# Design review: a minibinder against the EF_2926 MPN domain

The target was the MPN domain of the UPF0758 protein EF_2926 from Enterococcus faecalis: KVTSSQQVAQRLLQEMKGLQQEHLICIYLNTKNDIIQQKTIFKGSLNQSIAHPREIFREAVKYSSARILLAHNHPSGNPTPSPQDIQFTKRMEECGEMMGIQLLDHIILGDSGYISLREENFF

The starting design was a minibinder of 85 residues: MTKEELIEIDIKARENMVILMIGYFILMYKLFKKEYKEAMDSGDYKLAKKIYDQYMRDTAEDLEEFLRNFPNKVKIMAKEIADNQ

Computed backbone of the complex, before any changes:
Amino acid sequence: KVTSSQQVAQRLLQEMKGLQQEHLICIYLNTKNDIIQQKTIFKGSLNQSIAHPREIFREAVKYSSARILLAHNHPSGNPTPSPQDIQFTKRMEECGEMMGIQLLDHIILGDSGYISLREENFF
Amino acid sequence: MTKEELIEIDIKARENMVILMIGYFILMYKLFKKEYKEAMDSGDYKLAKKIYDQYMRDTAEDLEEFLRNFPNKVKIMAKEIADNQ
């Protein structure tokens, strides 16, 4: 069960350690915030069509998901969000609202730290 | 749980899955409409046709997949509903 961004980030820091390119992960949650499924949506840059809403939300239907949480790593080690990261997050939140699926957060993972876009009020 | 309670959970799960599927296709249509309009407004008719062809192919594929897996998706939703009681 997901209870905080820190809980998820600590696990993902270990799982995504050493990755040489950006990986976007979507965590699909039920109404109790239990993890139903974790899926790597794409590998590579976030800033283009390869992070298309279809890939994320088609899987939400597949898993009967109520909520989602997004995460990706920065191979540079610096978790500071780019303008493109923020723009992408807002777009996914908007898409989720159309489906009744809440985007709980977008977590950006660096070498030893993370940034929660929700906690930092980027969206 | 009684048989009547299980039937009611199944009905609710089916309703929830249908609503979720409808929401998805509405989302896909709205995304298509925006991208198509932008391409047409810019005069990039080749891109507009690509967007249209992709939309038609993707939505047909997704609908077929969702219908094929509908019984399993209902079971997953019904379990969630039962677990929330």

The site was largely helical. Target Phe57, Val61, Cys95, Met98 and Met99 formed a hydrophobic patch, bordered by the positive charges of Arg54, Arg58, Lys62 and Arg91 and by loops bearing Thr31 and Ser64. The binder's first helix covered the patch, while its second ran past target Arg54 and Arg58 toward the loops. All structures and binding effects described here were computed, and none was measured in an experiment.

## The hydrophobic patch and the Thr31 loop

Round 1 changed binder methionine 28 to phenylalanine and glutamate 80 to glutamine. Met28, on the first helix, had rested on target Arg54, while Glu80, on the second, had touched target Asn30 and hydrogen-bonded to Thr31. For this pair, the predicted binding verdict was unfavorable, and the start remained the running best. Phe28 reached target Ile50 as well as Arg54, and Gln80 traded the Thr31 bonds for one to the target's Ser64 backbone. Neither edit could be blamed separately.

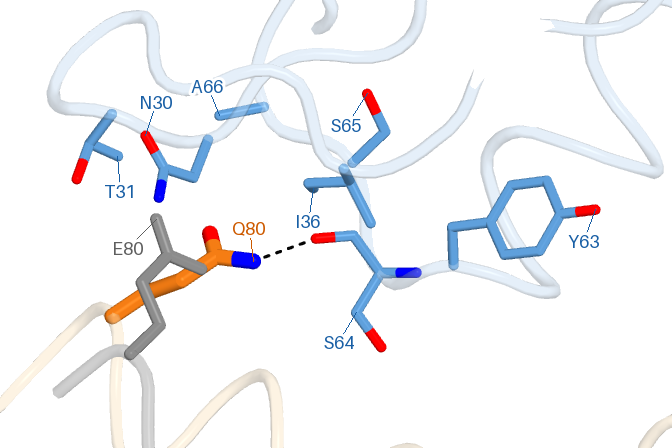
Glutamate 80 to glutamine near target Asn30, Thr31 and Ser64, with the old side chain gray, the new one orange and target residues blue. Here and below, any dashes link polar atoms that lie close in one sampled model; the discussion ignores those that don't recur across predictions.

Round 2 changed tyrosine 24 to isoleucine on the binder's first helix, where the ring had lain against target Phe57, Arg58, Val61 and Met99. Through this edit, predicted affinity fell sharply. The complex could not be modelled reliably, but a shorter, branched side chain probably could not cover the surface the ring had spanned.

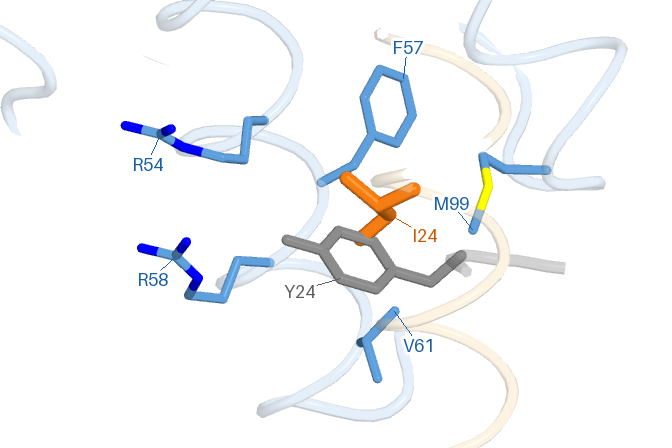
Tyrosine 24 to isoleucine among target Phe57, Arg58, Val61 and Met99.

Round 3 changed binder glutamate 80 to tyrosine, again replacing the partner of target Asn30 and Thr31. Introduced into the running best, the edit produced little net change in predicted binding and was not kept. Tyr80 had no lasting contact with the target, while binder Phe66 picked up target Lys62. The glutamate's hydrogen bonds therefore appeared dispensable.

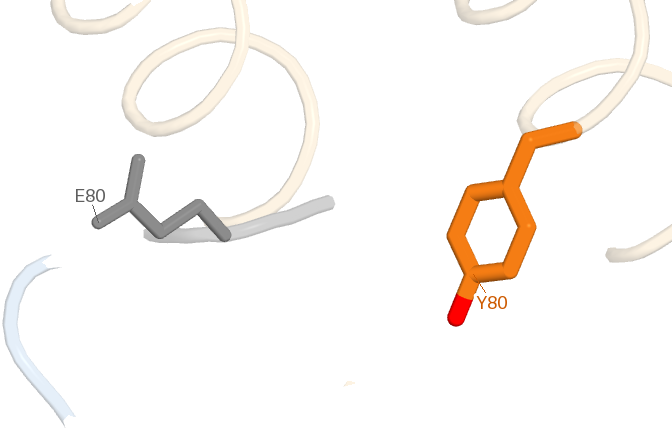
Glutamate 80 to tyrosine, with the old binder laid onto the new pose and no target residue close enough to draw.

Round 4 changed isoleucine 76 to glutamate and asparagine 84 to valine on the binder's second helix. Ile76 had grazed target Tyr63 and Ser64, and Asn84 had hydrogen-bonded to target Thr31 and leaned on Lys32. The computed verdict was neutral, and neither edit was retained. Neither new residue engaged the target consistently. Binder Leu31 and Glu35 reached target Ile50, while binder Leu27 left target Met98, so gains and losses may have balanced.

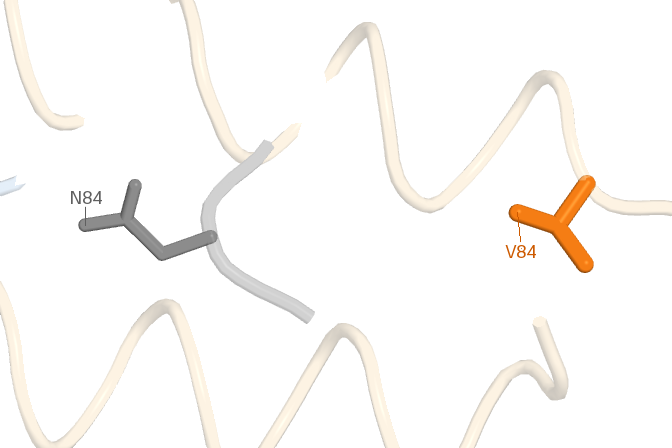
Asparagine 84 to valine, with the old binder laid onto the new pose and no target residue within drawing range.

## Around target Arg54 and along the second helix

Round 5 changed binder leucine 31 to glutamate and aspartate 58 to tryptophan. Leu31, on the first helix, had sat against target Pro53, and Asp58, on the second, had formed a salt bridge with target Arg54. With these edits, expected affinity dropped steeply. Glu31 only brushed target Arg91, and Trp58 met Arg54 without pairing its charge. The binder shifted, and its Leu20 lost target Val61. Giving up either the nonpolar contact or the salt bridge could have contributed.

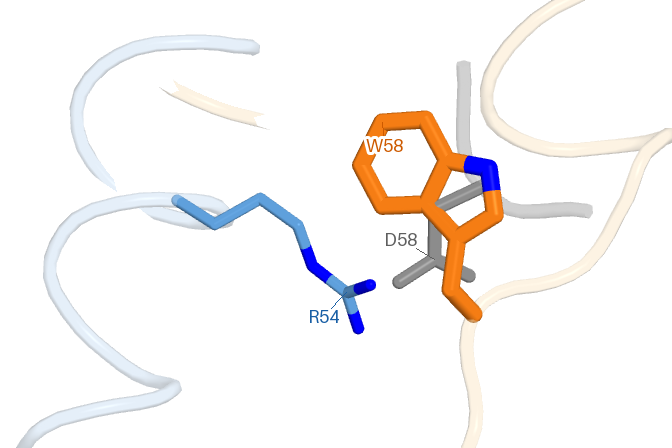
Aspartate 58 to tryptophan beside target Arg54.

Round 6 combined aspartate 58 to tryptophan with lysine 73 to aspartate, replacing binder residues that had touched target Arg54 and Lys62, respectively. Placed in the running best, the pair produced a large loss in predicted binding. No dependable pose emerged. An acid near target Lys62 might have seemed complementary, but its effect could not be separated from the tryptophan's.

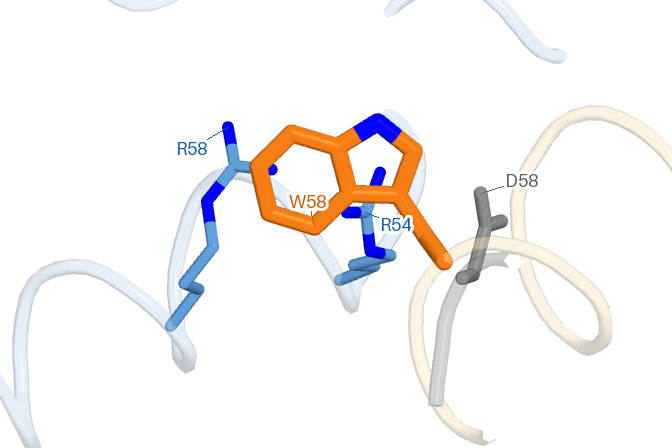
Aspartate 58 to tryptophan near target Arg54 and Arg58, with the variant laid onto the earlier design's pose.

Round 7 changed binder aspartate 62 to glutamate, lengthening a second-helix acid that had bridged target Arg54 and Arg58. The modelled verdict on binding was strongly unfavorable. Glu62 kept those salt bridges, but binder Glu61 lost its own to Arg54, and binder Phe66 came away from Arg58. The extra methylene may have disturbed how neighboring residues shared the arginines, despite conserving the charge.

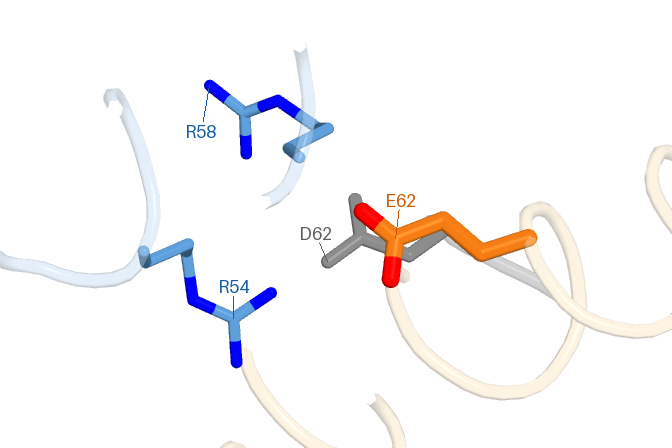
Aspartate 62 to glutamate with target Arg54 and Arg58.

Round 8 changed binder arginine 57 to glutamine along with aspartate 58 to tryptophan. Arg57 had made no persistent target contact, whereas Asp58 had paired with target Arg54. Through these edits, predicted affinity held roughly steady, and the running best stood. Gln57 stayed clear of the target, while Trp58 lay across target Ile50, Ala51 and Arg54. Binder Leu31 and Glu35 also reached Ile50, with Glu35 hydrogen-bonding to target Ser49. This added surface plausibly offset the missing salt bridge.

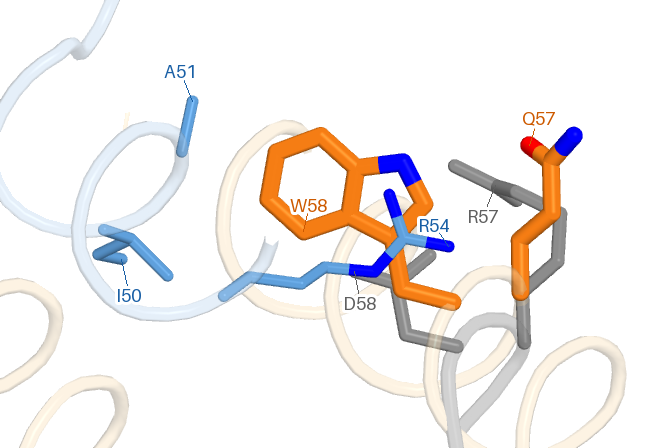
Aspartate 58 to tryptophan and arginine 57 to glutamine, with target Ile50, Ala51 and Arg54.

Round 9 changed binder aspartate 58 to threonine, putting a small neutral residue in place of the acid paired with target Arg54. In the running best, this produced a large loss in computed binding. The binder's placement was uncertain, but threonine probably supplied neither the charge nor enough surface to replace it.

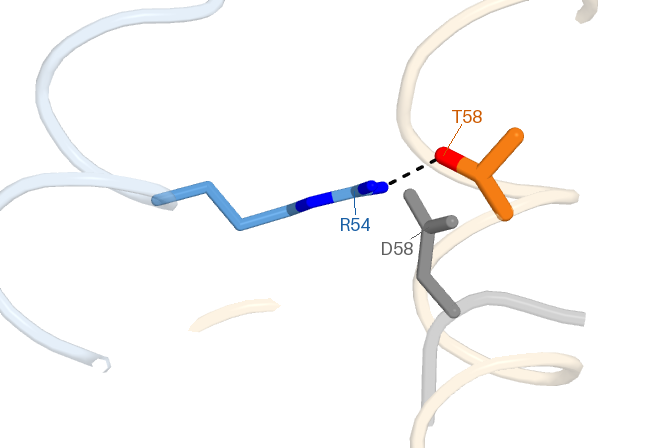
Aspartate 58 to threonine beside target Arg54.

Round 10 changed only binder isoleucine 76 to glutamate, where it had skimmed target Tyr63 and Ser64. The predicted verdict was neutral, and the edit was set aside. Glu76 found no stable partner, although binder Lys73 gained a hydrogen bond to the backbone of target Lys62. Position 76 seemed to contribute little in this design.

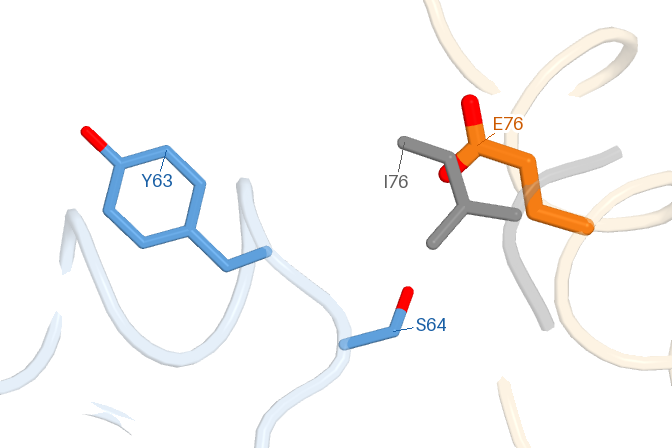
Isoleucine 76 to glutamate near target Tyr63 and Ser64.

Round 11 changed binder aspartate 58 to tryptophan alone, removing its salt bridge to target Arg54. With that modification, modelled affinity fell a long way, and no trustworthy pose was found. Comparison with round 8 suggested that binder Gln57 had made the tryptophan tolerable, though no direct target contact explained how.

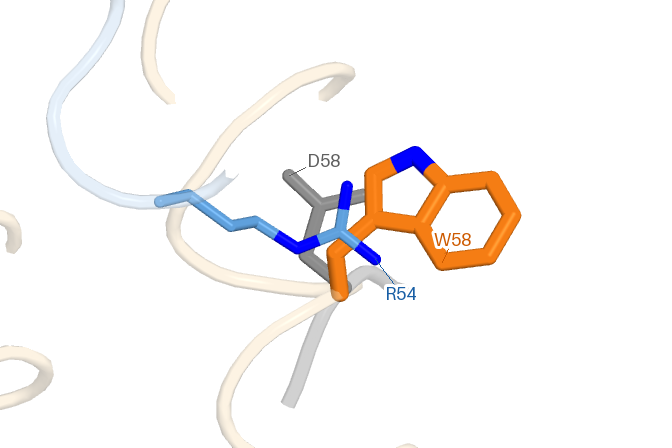
Aspartate 58 to tryptophan by target Arg54, with the variant laid onto the earlier design's pose.

## The Met99 edge and the Arg54 flank

Round 12 changed glycine 23 to arginine on the binder's first helix, where glycine had scarcely reached target Met99. Introduced into the running best, the edit produced a gain in predicted binding and was carried forward. Arg23 settled against Met99, as did binder Leu20. Arginine's long aliphatic stem likely covered the edge of the patch, and replacing glycine may also have steadied the helix.

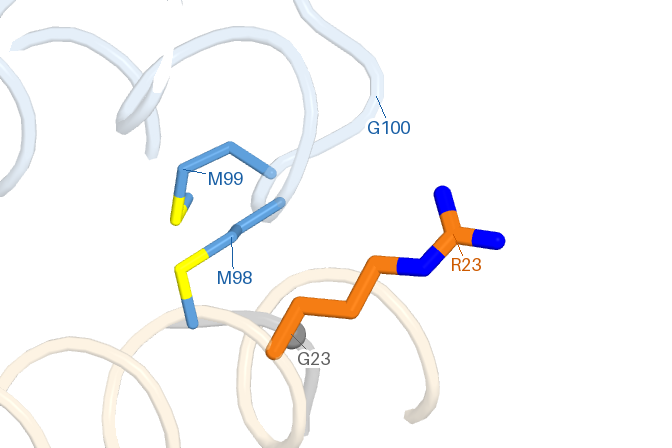
Glycine 23 to arginine near target Met98, Met99 and Gly100.

Round 13 repeated aspartate 58 to tryptophan, now in the binder carrying Arg23, again replacing a partner of target Arg54. This time the computed verdict was neutral, and Asp58 stayed. Trp58 spread over target Ile50, Ala51 and Arg54, as in round 8. Its cost apparently depended on whether the rest of the binder supported that arrangement.

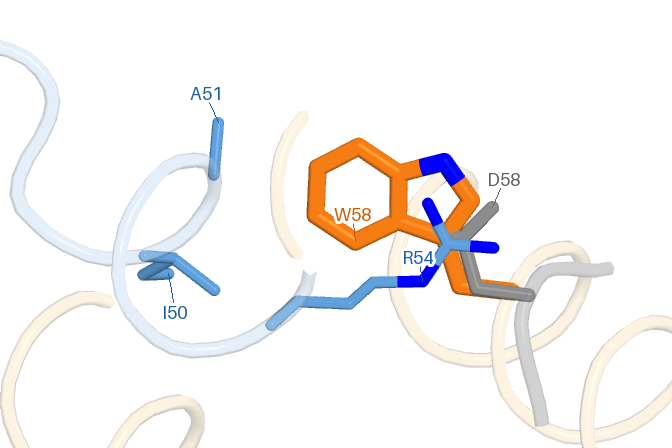
Aspartate 58 to tryptophan with target Ile50, Ala51 and Arg54.

Round 14 changed arginine 23 to valine and lysine 30 to leucine on the binder's first helix. The old residues had leaned on target Met99 and Met98, respectively. Through this pair, expected affinity fell severely, leaving no reliable structure. Long, flexible side chains with charged tips may have suited this edge better than shorter hydrophobic ones, but neither edit was tested alone.

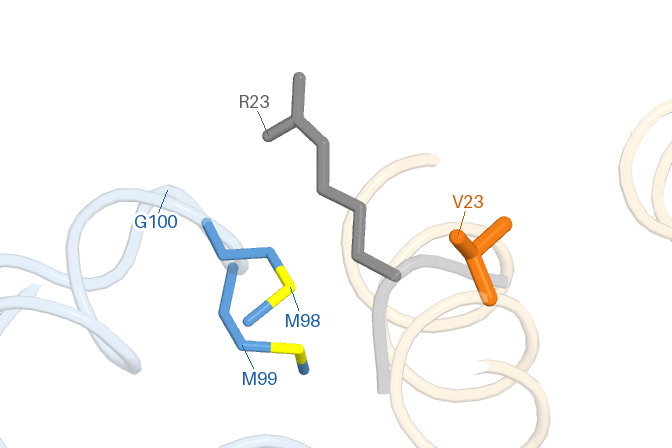
Arginine 23 to valine near target Met98, Met99 and Gly100.

## The rim of the site

Round 15 changed binder isoleucine 26 to lysine and glutamate 80 to aspartate. Ile26, on the first helix, had lightly touched target Met98, and Glu80 had hydrogen-bonded to target Thr31. Added to the running best, the edits produced a gain in modelled binding, and both were kept. Lys26 still only grazed Met98, while Asp80 preserved the Thr31 bonds and also touched target Asn30. Binder Leu20 reached target Ile101, and binder Leu31 and Glu35 engaged target His52. The shorter acid may have fitted the loop better, although the credit could not be divided.

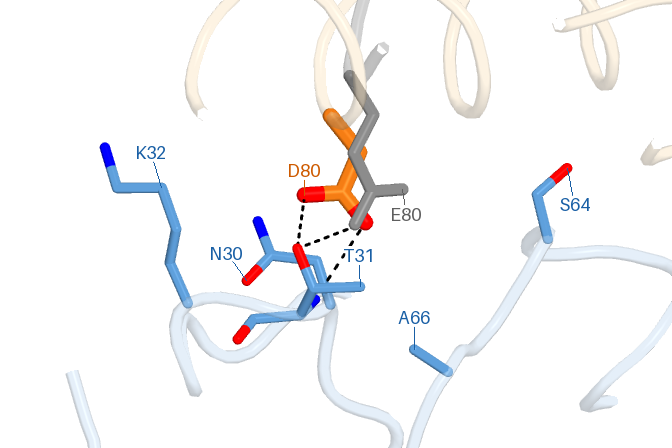
Glutamate 80 to aspartate with target Asn30, Thr31 and Lys32.

Round 16 changed binder lysine 73 to methionine. The lysine had rested against target Val61 and Lys62, with its backbone hydrogen-bonded to target Ser64. For this edit, the predicted verdict was favorable, and the variant became the running best. Met73 kept the Lys62 contact and the backbone bond, binder Glu65 formed a salt bridge with Lys62, and binder Phe66 also met that residue. Removing a neighboring positive charge probably made the target lysine easier to engage.

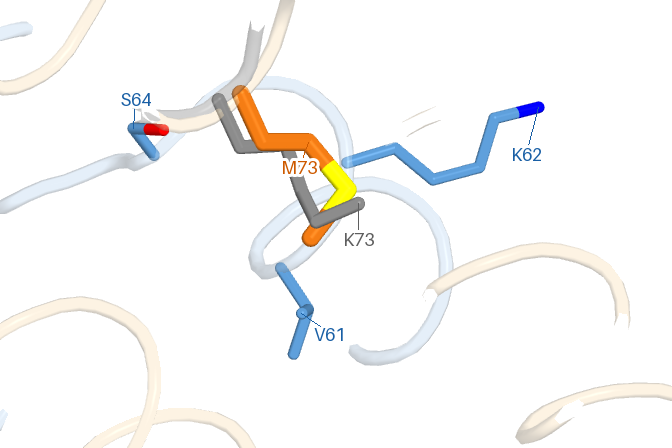
Lysine 73 to methionine beside target Val61, Lys62 and Ser64.

Round 17 changed binder methionine 17 to valine and aspartate 58 to glutamate. Met17, on the first helix, had touched target Ser64, and Asp58 had paired with target Arg54. With these edits, computed affinity stayed about level, and neither was adopted. Val17 barely reached Ser64, while Glu58 retained the salt bridge. Among other shifts, binder Asp62 gained a bridge to target Arg58, and binder Glu35 lost target His52 and Arg91, changes that may have cancelled out.

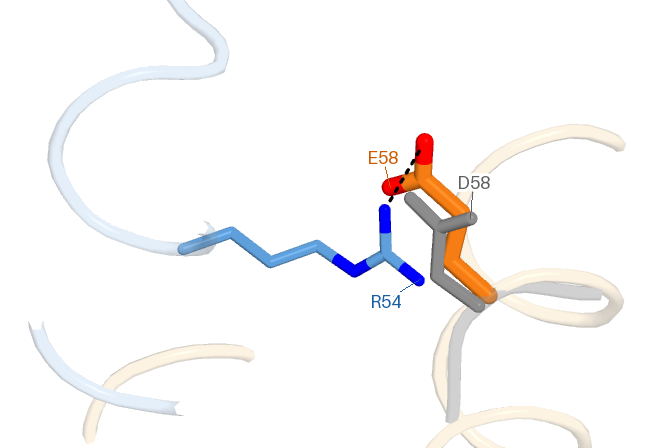
Aspartate 58 to glutamate beside target Arg54.

## The interface as a whole

The best design came from round 16 and was predicted to bind far better than the start. It carried glycine 23 to arginine, isoleucine 26 to lysine, lysine 73 to methionine and glutamate 80 to aspartate.

Its sequence was: MTKEELIEIDIKARENMVILMIRYFKLMYKLFKKEYKEAMDSGDYKLAKKIYDQYMRDTAEDLEEFLRNFPNMVKIMAKDIADNQ

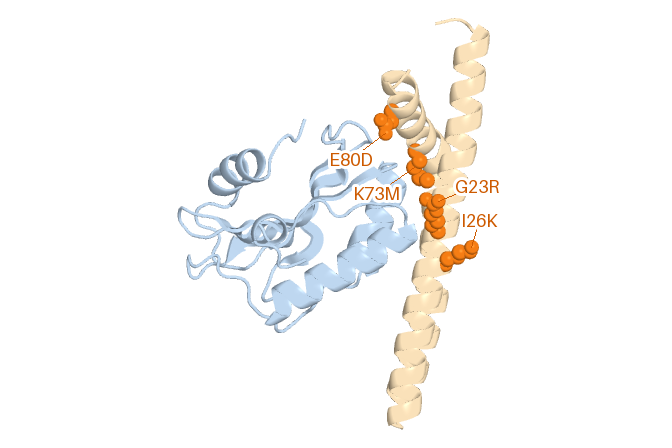
The whole final complex, with the target pale blue, the binder pale orange and side chains that differ from the start as orange spheres.

On the binder's first helix, the predictions favored an aromatic Tyr24 over the target's hydrophobic patch, flanked by Leu20 and Leu27, which were never varied. They also favored a long side chain at position 23, where arginine lay on target Met99 and, in the final model, hydrogen-bonded to its backbone. On the second helix, they favored an acid at 58 and a short acid at 62 facing the target's arginines, with uncharged Met73 beside target Lys62. Binder Asp80 at the Thr31 loop was supported only together with Lys26, while positions 76 and 84 appeared tolerant.

The predictions argued against replacing binder Tyr24 with isoleucine, lengthening Asp62, putting threonine at 58, or swapping Arg23 and Lys30 together for shorter hydrophobic residues. Tryptophan at 58 was also best avoided, since variants carrying it were predicted to bind about as well at best, and often far worse.